# Fitting a minibinder to the KH-like domain of Der

A tyrosine sits on a strand of our target, within reach of both helices of a small binder. Its ring offers a surface for nonpolar side chains, and its hydroxyl can form hydrogen bonds. The target is the KH-like domain of the GTPase Der from Clostridium kluyveri, and the binder has 66 residues.

Target sequence: KQIKTGILNDIIGKIVMMKEPPVVGNKRLKIYYVTQIGTKPPTFVFFVNDSKCIHFSYRRYIENQLRDSFDFTGTGIKLEFRERK

Starting binder: NNEAEAARAELEDDFRITTGALLGRIRRLAEEVARTGDPEVEDTLEDDAEFFRRTTRRFRRRLRQQ

Backbone model:
């Protein structure tokens, strides 16, 4: 199942508004955009300011919200976090 | 006013970083389409290009409101 980039980013924007990422070290995670790069399993790449700013609980929160927004019942999903500079 | 200047600077940085990343990805997708002809990659390219155009319009609007 391939989710269009625009739709995905609208949902992620709402997810971030509902719960702001926690500060890790001296930085708060900032997600510039997200895209889907795979479907078996569904794989989402988050382009972020610093890939080390991702708290385990926030990664789980994102995954849970994606599952609530899209039907991934019975399948694993992968989240990758990449810096764009 | 320092807060307004900081907010605009952050928005400009967000725009530069986001659009730069999207253009790089679009270029790489276009190169892959040319190399492979894969229709799934072409669909992804079209989706990302549309998102780039929407994102650019959104940033320009927000910058004008600053």
């Amino acid at each position: 199942k391939q989710i269009k980039t625009g739709i995905l980013n609208d949902i992620i924007g709402k997810i971030v508004m509902m719960k702001e990422p926690p500060v890790v070290g001296n930085k708060r995670l900032k997600i510039y955009y997200v895209t889907q790069i795979g479907t078996k399993p569904p794989t989402f790449v988050f382009f972020v300011n610093d890939s080390k700013c991702i708290h385990f609980s926030y990664r789980r929160y994102i995954e849970n919200q994606l599952r609530d927004s899209f039907d991934f019942t019975g399948t694993g999903i992968k989240l990758e976090f990449r810096e764009r500079k | 006013n320092n807060e307004a200047e900081a907010a605009r600077a952050e928005l400009e940085d967000d725009f530069r970083i986001t659009t730069g990343a999207l253009l790089g990805r679009i270029r790489r997708l276009a190169e892959e389409v040319a190399r492979t002809g894969d229709p799934e990659v072409e669909d992804t390219l079209e989706d990302d290009a549309e998102f780039f155009r929407r994102t650019t319009r959104r940033f320009r609007r927000r910058l004008r409101q600053q």

All structures and binding effects here are computed rather than measured.

At the start, binder helix 1 lies against target K30, Y32, T35 and that tyrosine, Y33. Helix 2 meets target T5, G6, N9 and D10, all in a helix, and also reaches Y33. Each mutant makes its substitutions in the running best, the top binder so far.

## 1. A21L+F51Y

Q: What consequence does A21L+F51Y have for predicted binding?

A: It becomes stronger, and both substitutions carry forward. On helix 1, A21 touches target Y33, whereas the longer leucine reaches target F47 and R84. On helix 2, Y51 keeps the phenylalanine's contacts with target T5, G6, N9 and Y33. The added reach is a plausible explanation, but neither substitution is tested alone.

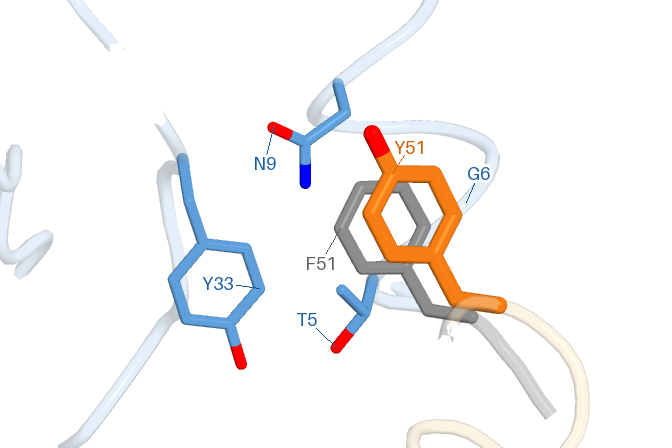
F51Y beside target T5, G6, N9 and Y33, with the old side chain gray, the new one orange and target residues blue. Here and below, any dashes link polar atoms that lie close in one sampled model; the discussion ignores those that don't recur across predictions.

## 2. R25Q+Y51N+R54D

Q: Is R25Q+Y51N+R54D predicted to strengthen or weaken binding?

A: It is predicted to weaken it, so the running best stays. Beforehand, binder R25 hydrogen-bonds to target Y33 and T35, binder Y51 lies against the target helix, and binder R54 forms a salt bridge with target D10. The mutant cannot be placed reliably. An aspartate facing target D10 could be repelled, but any of the three substitutions may contribute.

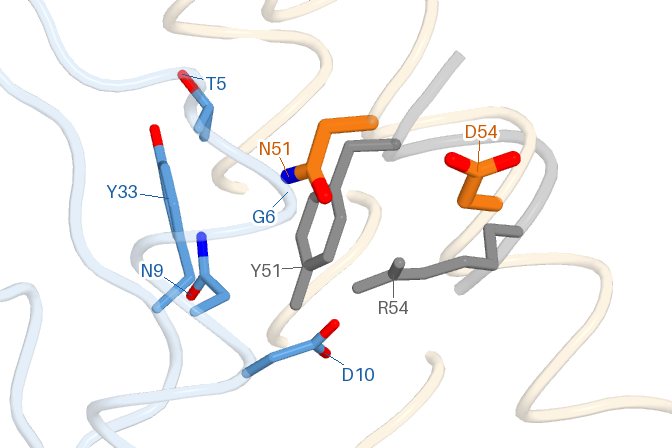
Y51N and R54D with target T5, G6, N9, D10 and Y33.

## 3. I17E

Q: Is the I17E mutant expected to retain less affinity than the running best?

A: Yes, less is predicted, and it is dropped. I17 on helix 1 rests against target Y32 and R84, while glutamate keeps only Y32. Binder T18 and L21 gain contact with that tyrosine, but binder R25 loses its hydrogen bond to target T35. Despite the nearby arginine, this spot seems to prefer a hydrocarbon side chain to a negative charge.

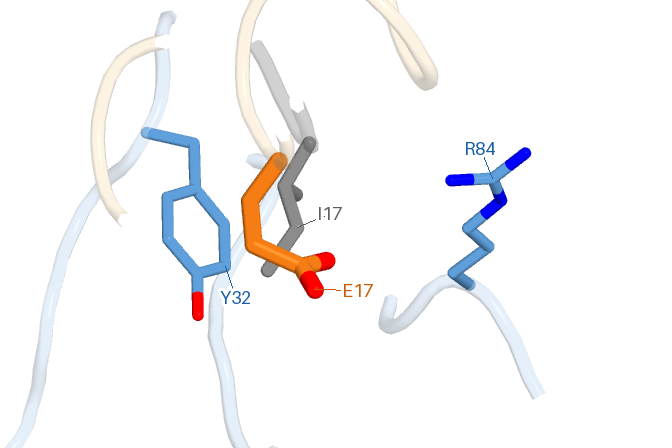
I17E with target Y32 and R84.

## 4. E12L

Q: What does E12L do to the modelled strength of the complex?

A: Nothing notable, and E12 stays. Neither side chain at this helix 1 position holds a lasting contact with the target. Elsewhere, binder L21 settles against target Y32 and binder D48 against target T5, without evident benefit.

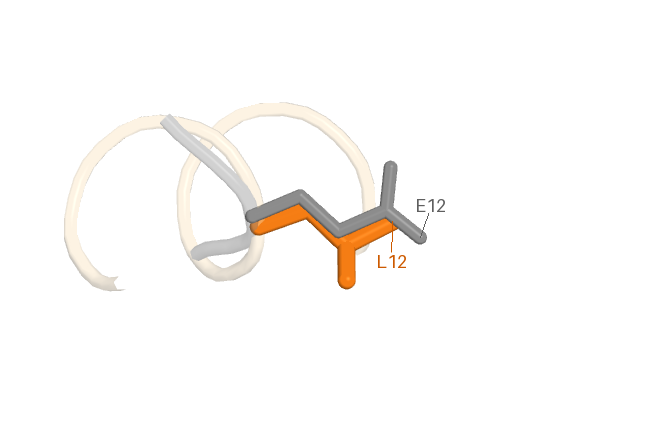
E12L, with no target residue near enough to draw.

## 5. I17L

Q: Is predicted binding preserved in the I17L mutant?

A: Yes, essentially, though the running best keeps I17. The binder shifts, and leucine trades target Y32 for F47 while keeping R84. Binder E10 gains a salt bridge to target R84 as binder D14 loses its own to target K30. These and other exchanges appear to cancel out.

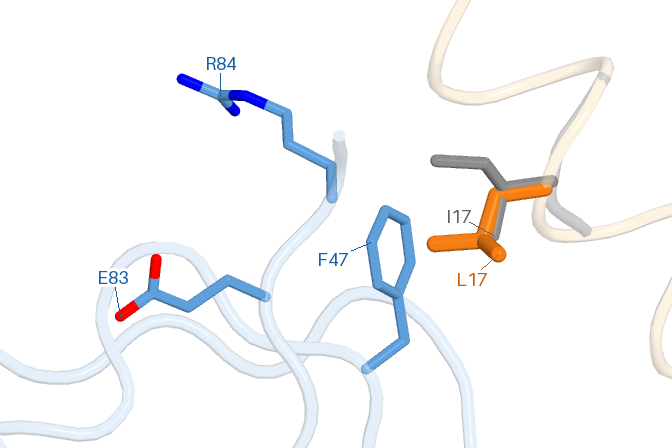
I17L with target F47, E83 and R84, the old binder overlaid on the new pose.

## 6. D48E

Q: What would you expect D48E to do to binding strength, if anything?

A: The prediction is a large gain, and E48 joins the running best. D48 on helix 2 already hydrogen-bonds to target T5 and Y33. Glutamate, one methylene longer, keeps those bonds, adds target T35 and nestles against T5.

Next door, binder D47 gains hydrogen bonds to target T5, although binder R54 lets go of the target's G6 backbone. The extra length probably brings the carboxylate into better reach of this cluster of hydroxyls.

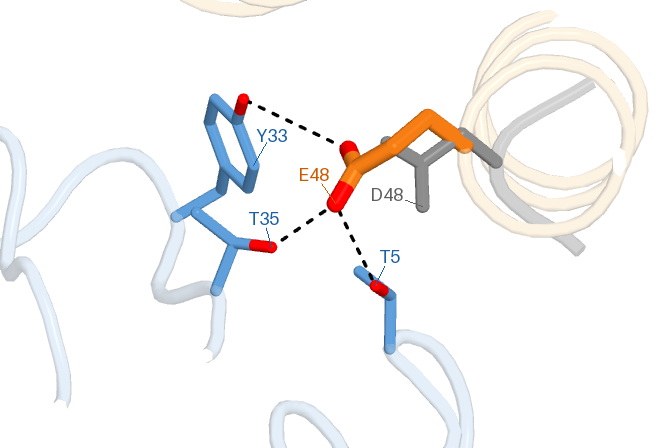
D48E with target T5, Y33 and T35.

## 7. R28Q+Y51N

Q: What consequence does R28Q+Y51N have for computed binding?

A: It becomes much weaker, and the pair is discarded. Binder position 28 has no stable target contact either way. N51 keeps target T5 and G6 but gives up N9 and Y33, and binder E48 loses its hydrogen bond to target T5. Asparagine may be too short to span this patch, though R28Q cannot be ruled out.

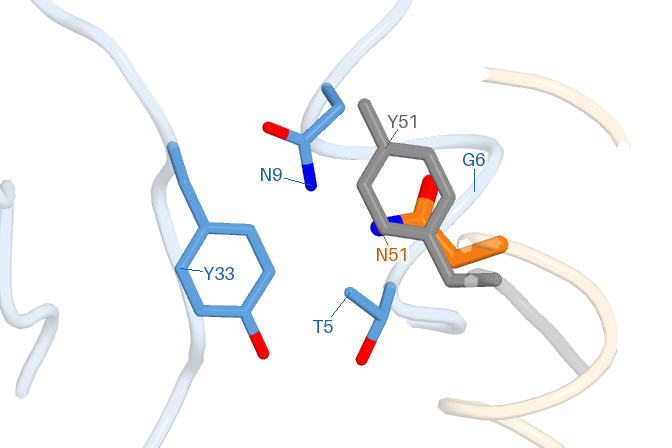
Y51N with target T5, G6, N9 and Y33.

## 8. D14Y+R25M

Q: Is D14Y+R25M predicted to strengthen or weaken binding?

A: Neither; predicted binding stays about the same, and the pair is not kept. On helix 1, Y14 replaces the salt bridge to target K30 with packing against K30 and Y32, plus hydrogen bonds to the target backbone at I31 and Y32. Binder position 25 moves from target T35 to F47. Binder D47 loses its bonds to target T5, which may help offset the gains.

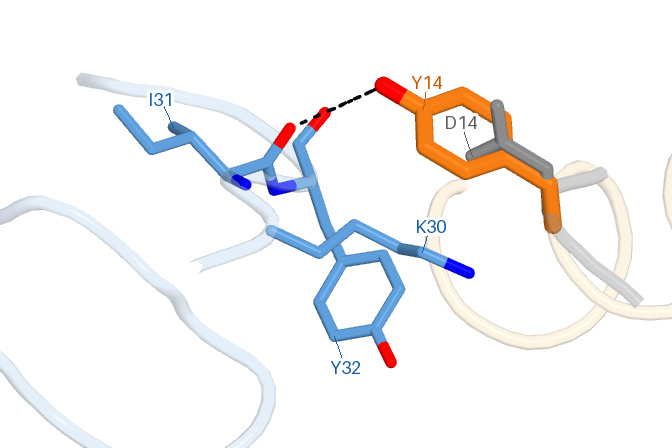
D14Y with target K30, I31 and Y32.

## 9. A30G

Q: Is the A30G mutant expected to retain less affinity than the running best?

A: No, it is predicted to hold more, and G30 carries forward. Neither residue at this helix 1 position steadily touches the target, so the contacts do not explain the gain.

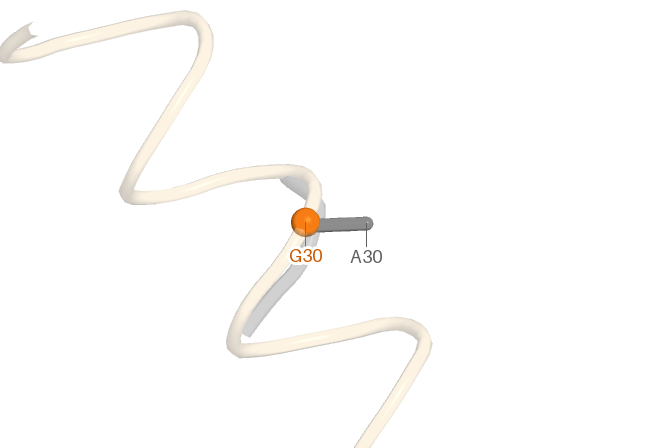
A30G, with no target residue within drawing range.

## 10. L21I+L22P

Q: What does L21I+L22P do to the modelled strength of the complex?

A: It weakens it greatly, so both leucines stay. Binder L21 sits among target Y32, Y33, F47 and R84, and binder L22 leans on target Y33. No trustworthy binding arrangement emerges for the mutant. Proline lacks the backbone NH that a helix uses for hydrogen bonding and may distort helix 1, but its effect is not separated from that of L21I.

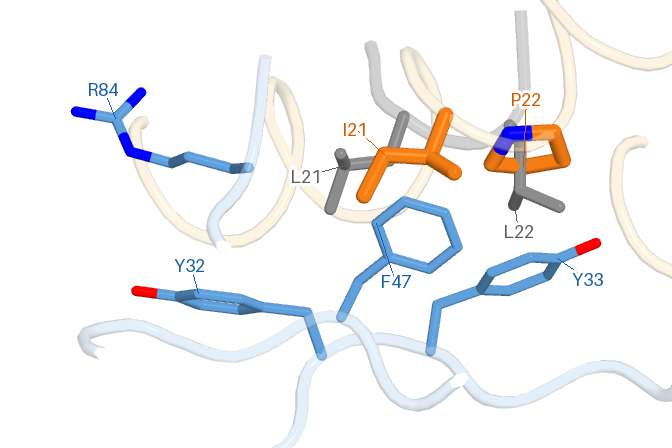
L21I and L22P with target Y32, Y33, F47 and R84.

## 11. L21F+L23G+T44D

Q: Is predicted binding preserved in the L21F+L23G+T44D mutant?

A: Preserved and improved, making this the running best. F21 keeps the leucine's partners and adds target E83, while binder R25 slips off target T35. G23, like the leucine before it, has no regular target contact, and D44 on helix 2 now grazes target Q2. A broad ring plausibly suits the aromatic patch around F21, but the gain belongs to the three substitutions together.

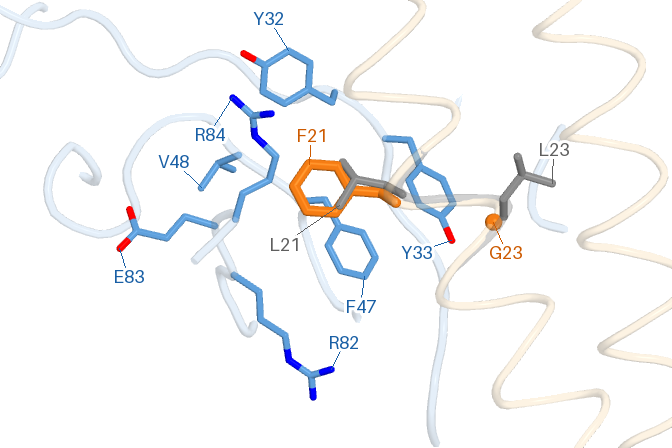
L21F and L23G, with target residues including Y32, Y33, F47, E83 and R84.

## 12. L22I

Q: What effect, if any, should we expect L22I to have on binding?

A: It is expected to strengthen it, and I22 is kept. Both isomers touch target Y33. The visible difference lies a turn along helix 1, where R25 gains contact with target Y33 and a hydrogen bond to the target's Q36 backbone. Isoleucine's different branching may help position that arginine.

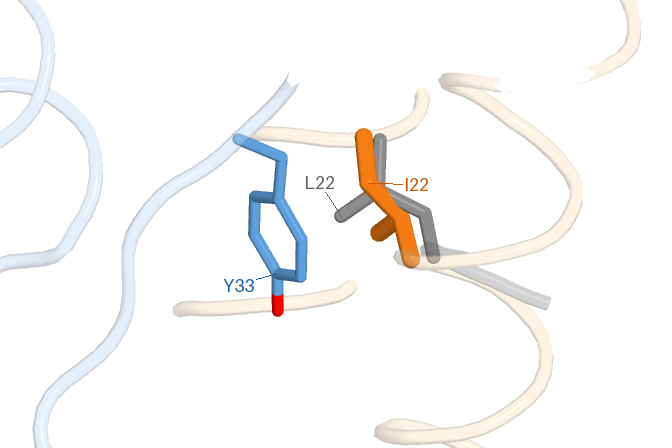
L22I with target Y33.

## 13. E48Y

Q: What consequence does E48Y have for predicted binding?

A: It becomes far weaker, and E48 stays. The glutamate hydrogen-bonds to target T5, Y33 and T35, whereas the mutant's placement is uncertain. A bulky, neutral ring probably cannot stand in for a carboxylate among these hydroxyls.

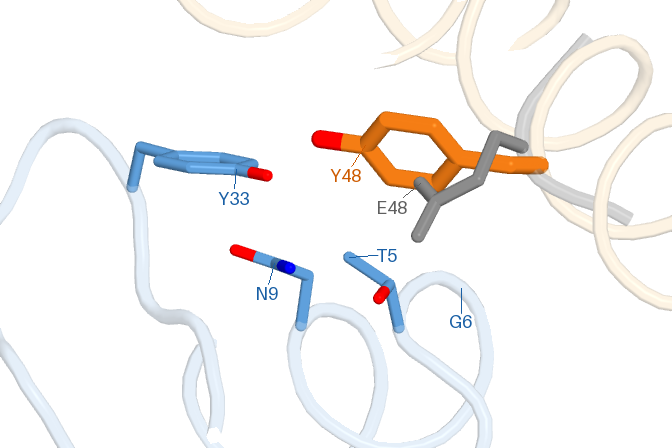
E48Y with target T5, G6, N9 and Y33, the old binder overlaid on the new pose.

## 14. F21H

Q: Is F21H predicted to strengthen or weaken binding?

A: It is predicted to weaken it sharply, so F21 remains. Histidine keeps target Y33, F47 and R84 but loses Y32 and E83. Binder D14, I17 and R25 also shed contacts, and gains elsewhere on helix 1 do not compensate. This single substitution suggests that a smaller, polar ring suits the patch poorly.

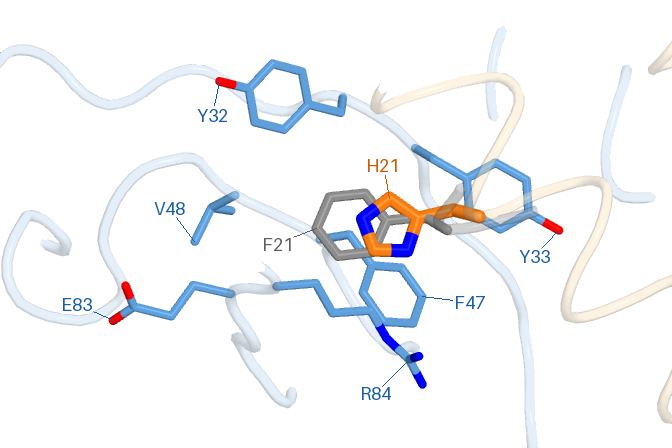
F21H with target Y32, Y33, F47, V48, E83 and R84.

## 15. D14L+I17W

Q: Is D14L+I17W expected to retain less affinity than the running best?

A: Yes, far less is predicted, and it is set aside. Binder D14 pairs with target K30 and touches Y32, while binder I17 lies against target Y32 and R84. The mutant yields no dependable structure of the complex. Leucine cannot form the salt bridge, but the earlier D14Y mutant tolerates that loss, so crowding by tryptophan is a reasonable, unproven suspect.

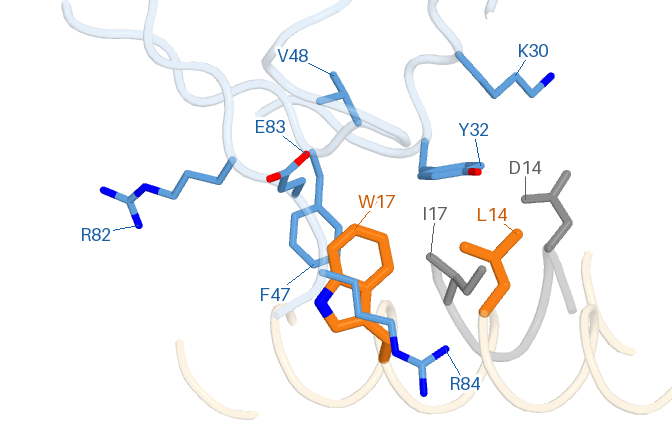
D14L and I17W, with target residues including K30, Y32, F47 and R84.

## 16. F21W+E48D+Y51E

Q: What does F21W+E48D+Y51E do to the computed strength of the complex?

A: It weakens it severely, and the running best stands. The new contacts are too uncertain to read. Tryptophan may overfill the patch by target F47, and E51 puts a charge where a ring meets the target helix. E48D reverses an earlier large gain and probably contributes, though the individual shares are unknown.

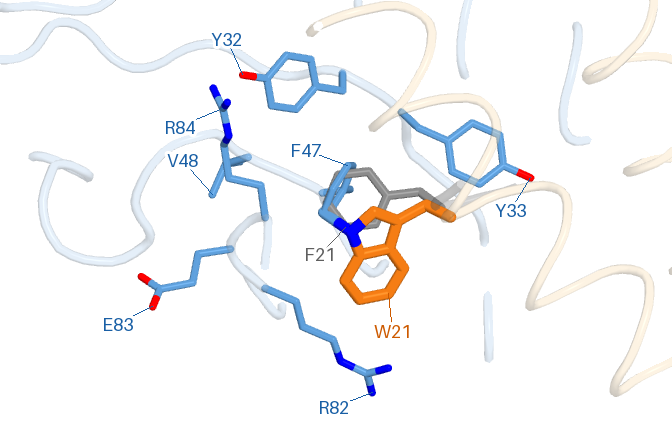
F21W, with target residues including Y32, Y33, F47, E83 and R84.

## 17. R28L+Y51Q

Q: Is predicted binding preserved in the R28L+Y51Q mutant?

A: Yes, essentially, and the running best is unchanged. R28L removes only a faint contact with target F47. Q51 keeps target T5, N9 and Y33 but not G6, whose backbone again bonds to binder R54, while binder R25 loses target Y33 and Q36. Glutamine is longer than asparagine, which suggests that reach matters more than a ring at position 51, although both were tested alongside other substitutions.

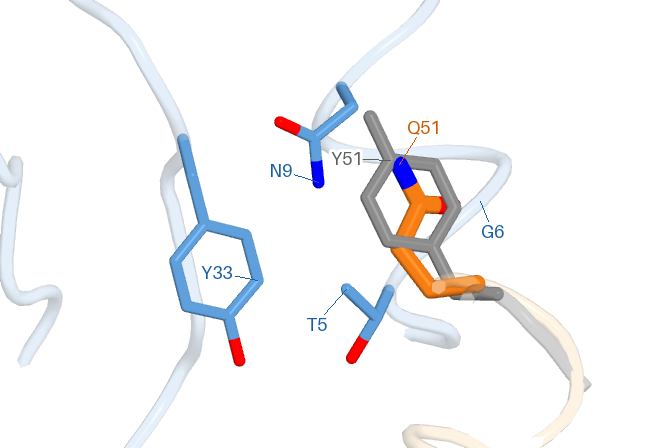
Y51Q with target T5, G6, N9 and Y33.

## What this target wants

The overall best is mutant 12, predicted to bind far better than the start. It carries A21F+L22I+L23G+A30G+T44D+D48E+F51Y.

Final binder: NNEAEAARAELEDDFRITTGFIGGRIRRLGEEVARTGDPEVEDDLEDEAEYFRRTTRRFRRRLRQQ

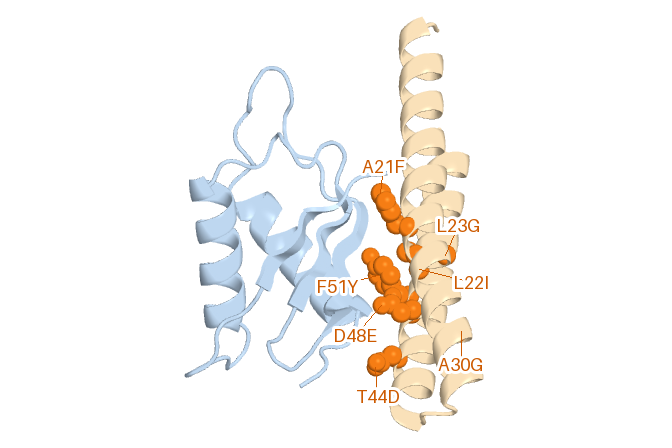
The final complex, with the target pale blue, the binder pale orange and side chains that differ from the start as orange spheres.

The predictions favor surrounding target Y33 from both helices. On helix 1, they favor phenylalanine at 21 against target Y32, Y33, F47, E83 and R84, flanked by isoleucine at 22 and a medium-sized nonpolar residue at 17. Binder D14 pairs with target K30 and binder R25 bonds to the target's Q36 backbone, though tyrosine and methionine together do about as well. G30 is favored for reasons the contacts do not reveal.

On helix 2, the clearest preference is glutamate at 48, long enough to engage target T5, Y33 and T35. Binder D47 adds bonds to target T5, and binder R54 pairs with target D10. Position 51 appears to need a neutral side chain that reaches target N9 and Y33, such as tyrosine or glutamine.

The predictions argue against glutamate at 17, histidine at 21, and aspartate or tyrosine at 48. With less certainty, because they come only in combinations, they also disfavor tryptophan at 17 or 21, proline at 22, asparagine or glutamate at 51, and aspartate at 54.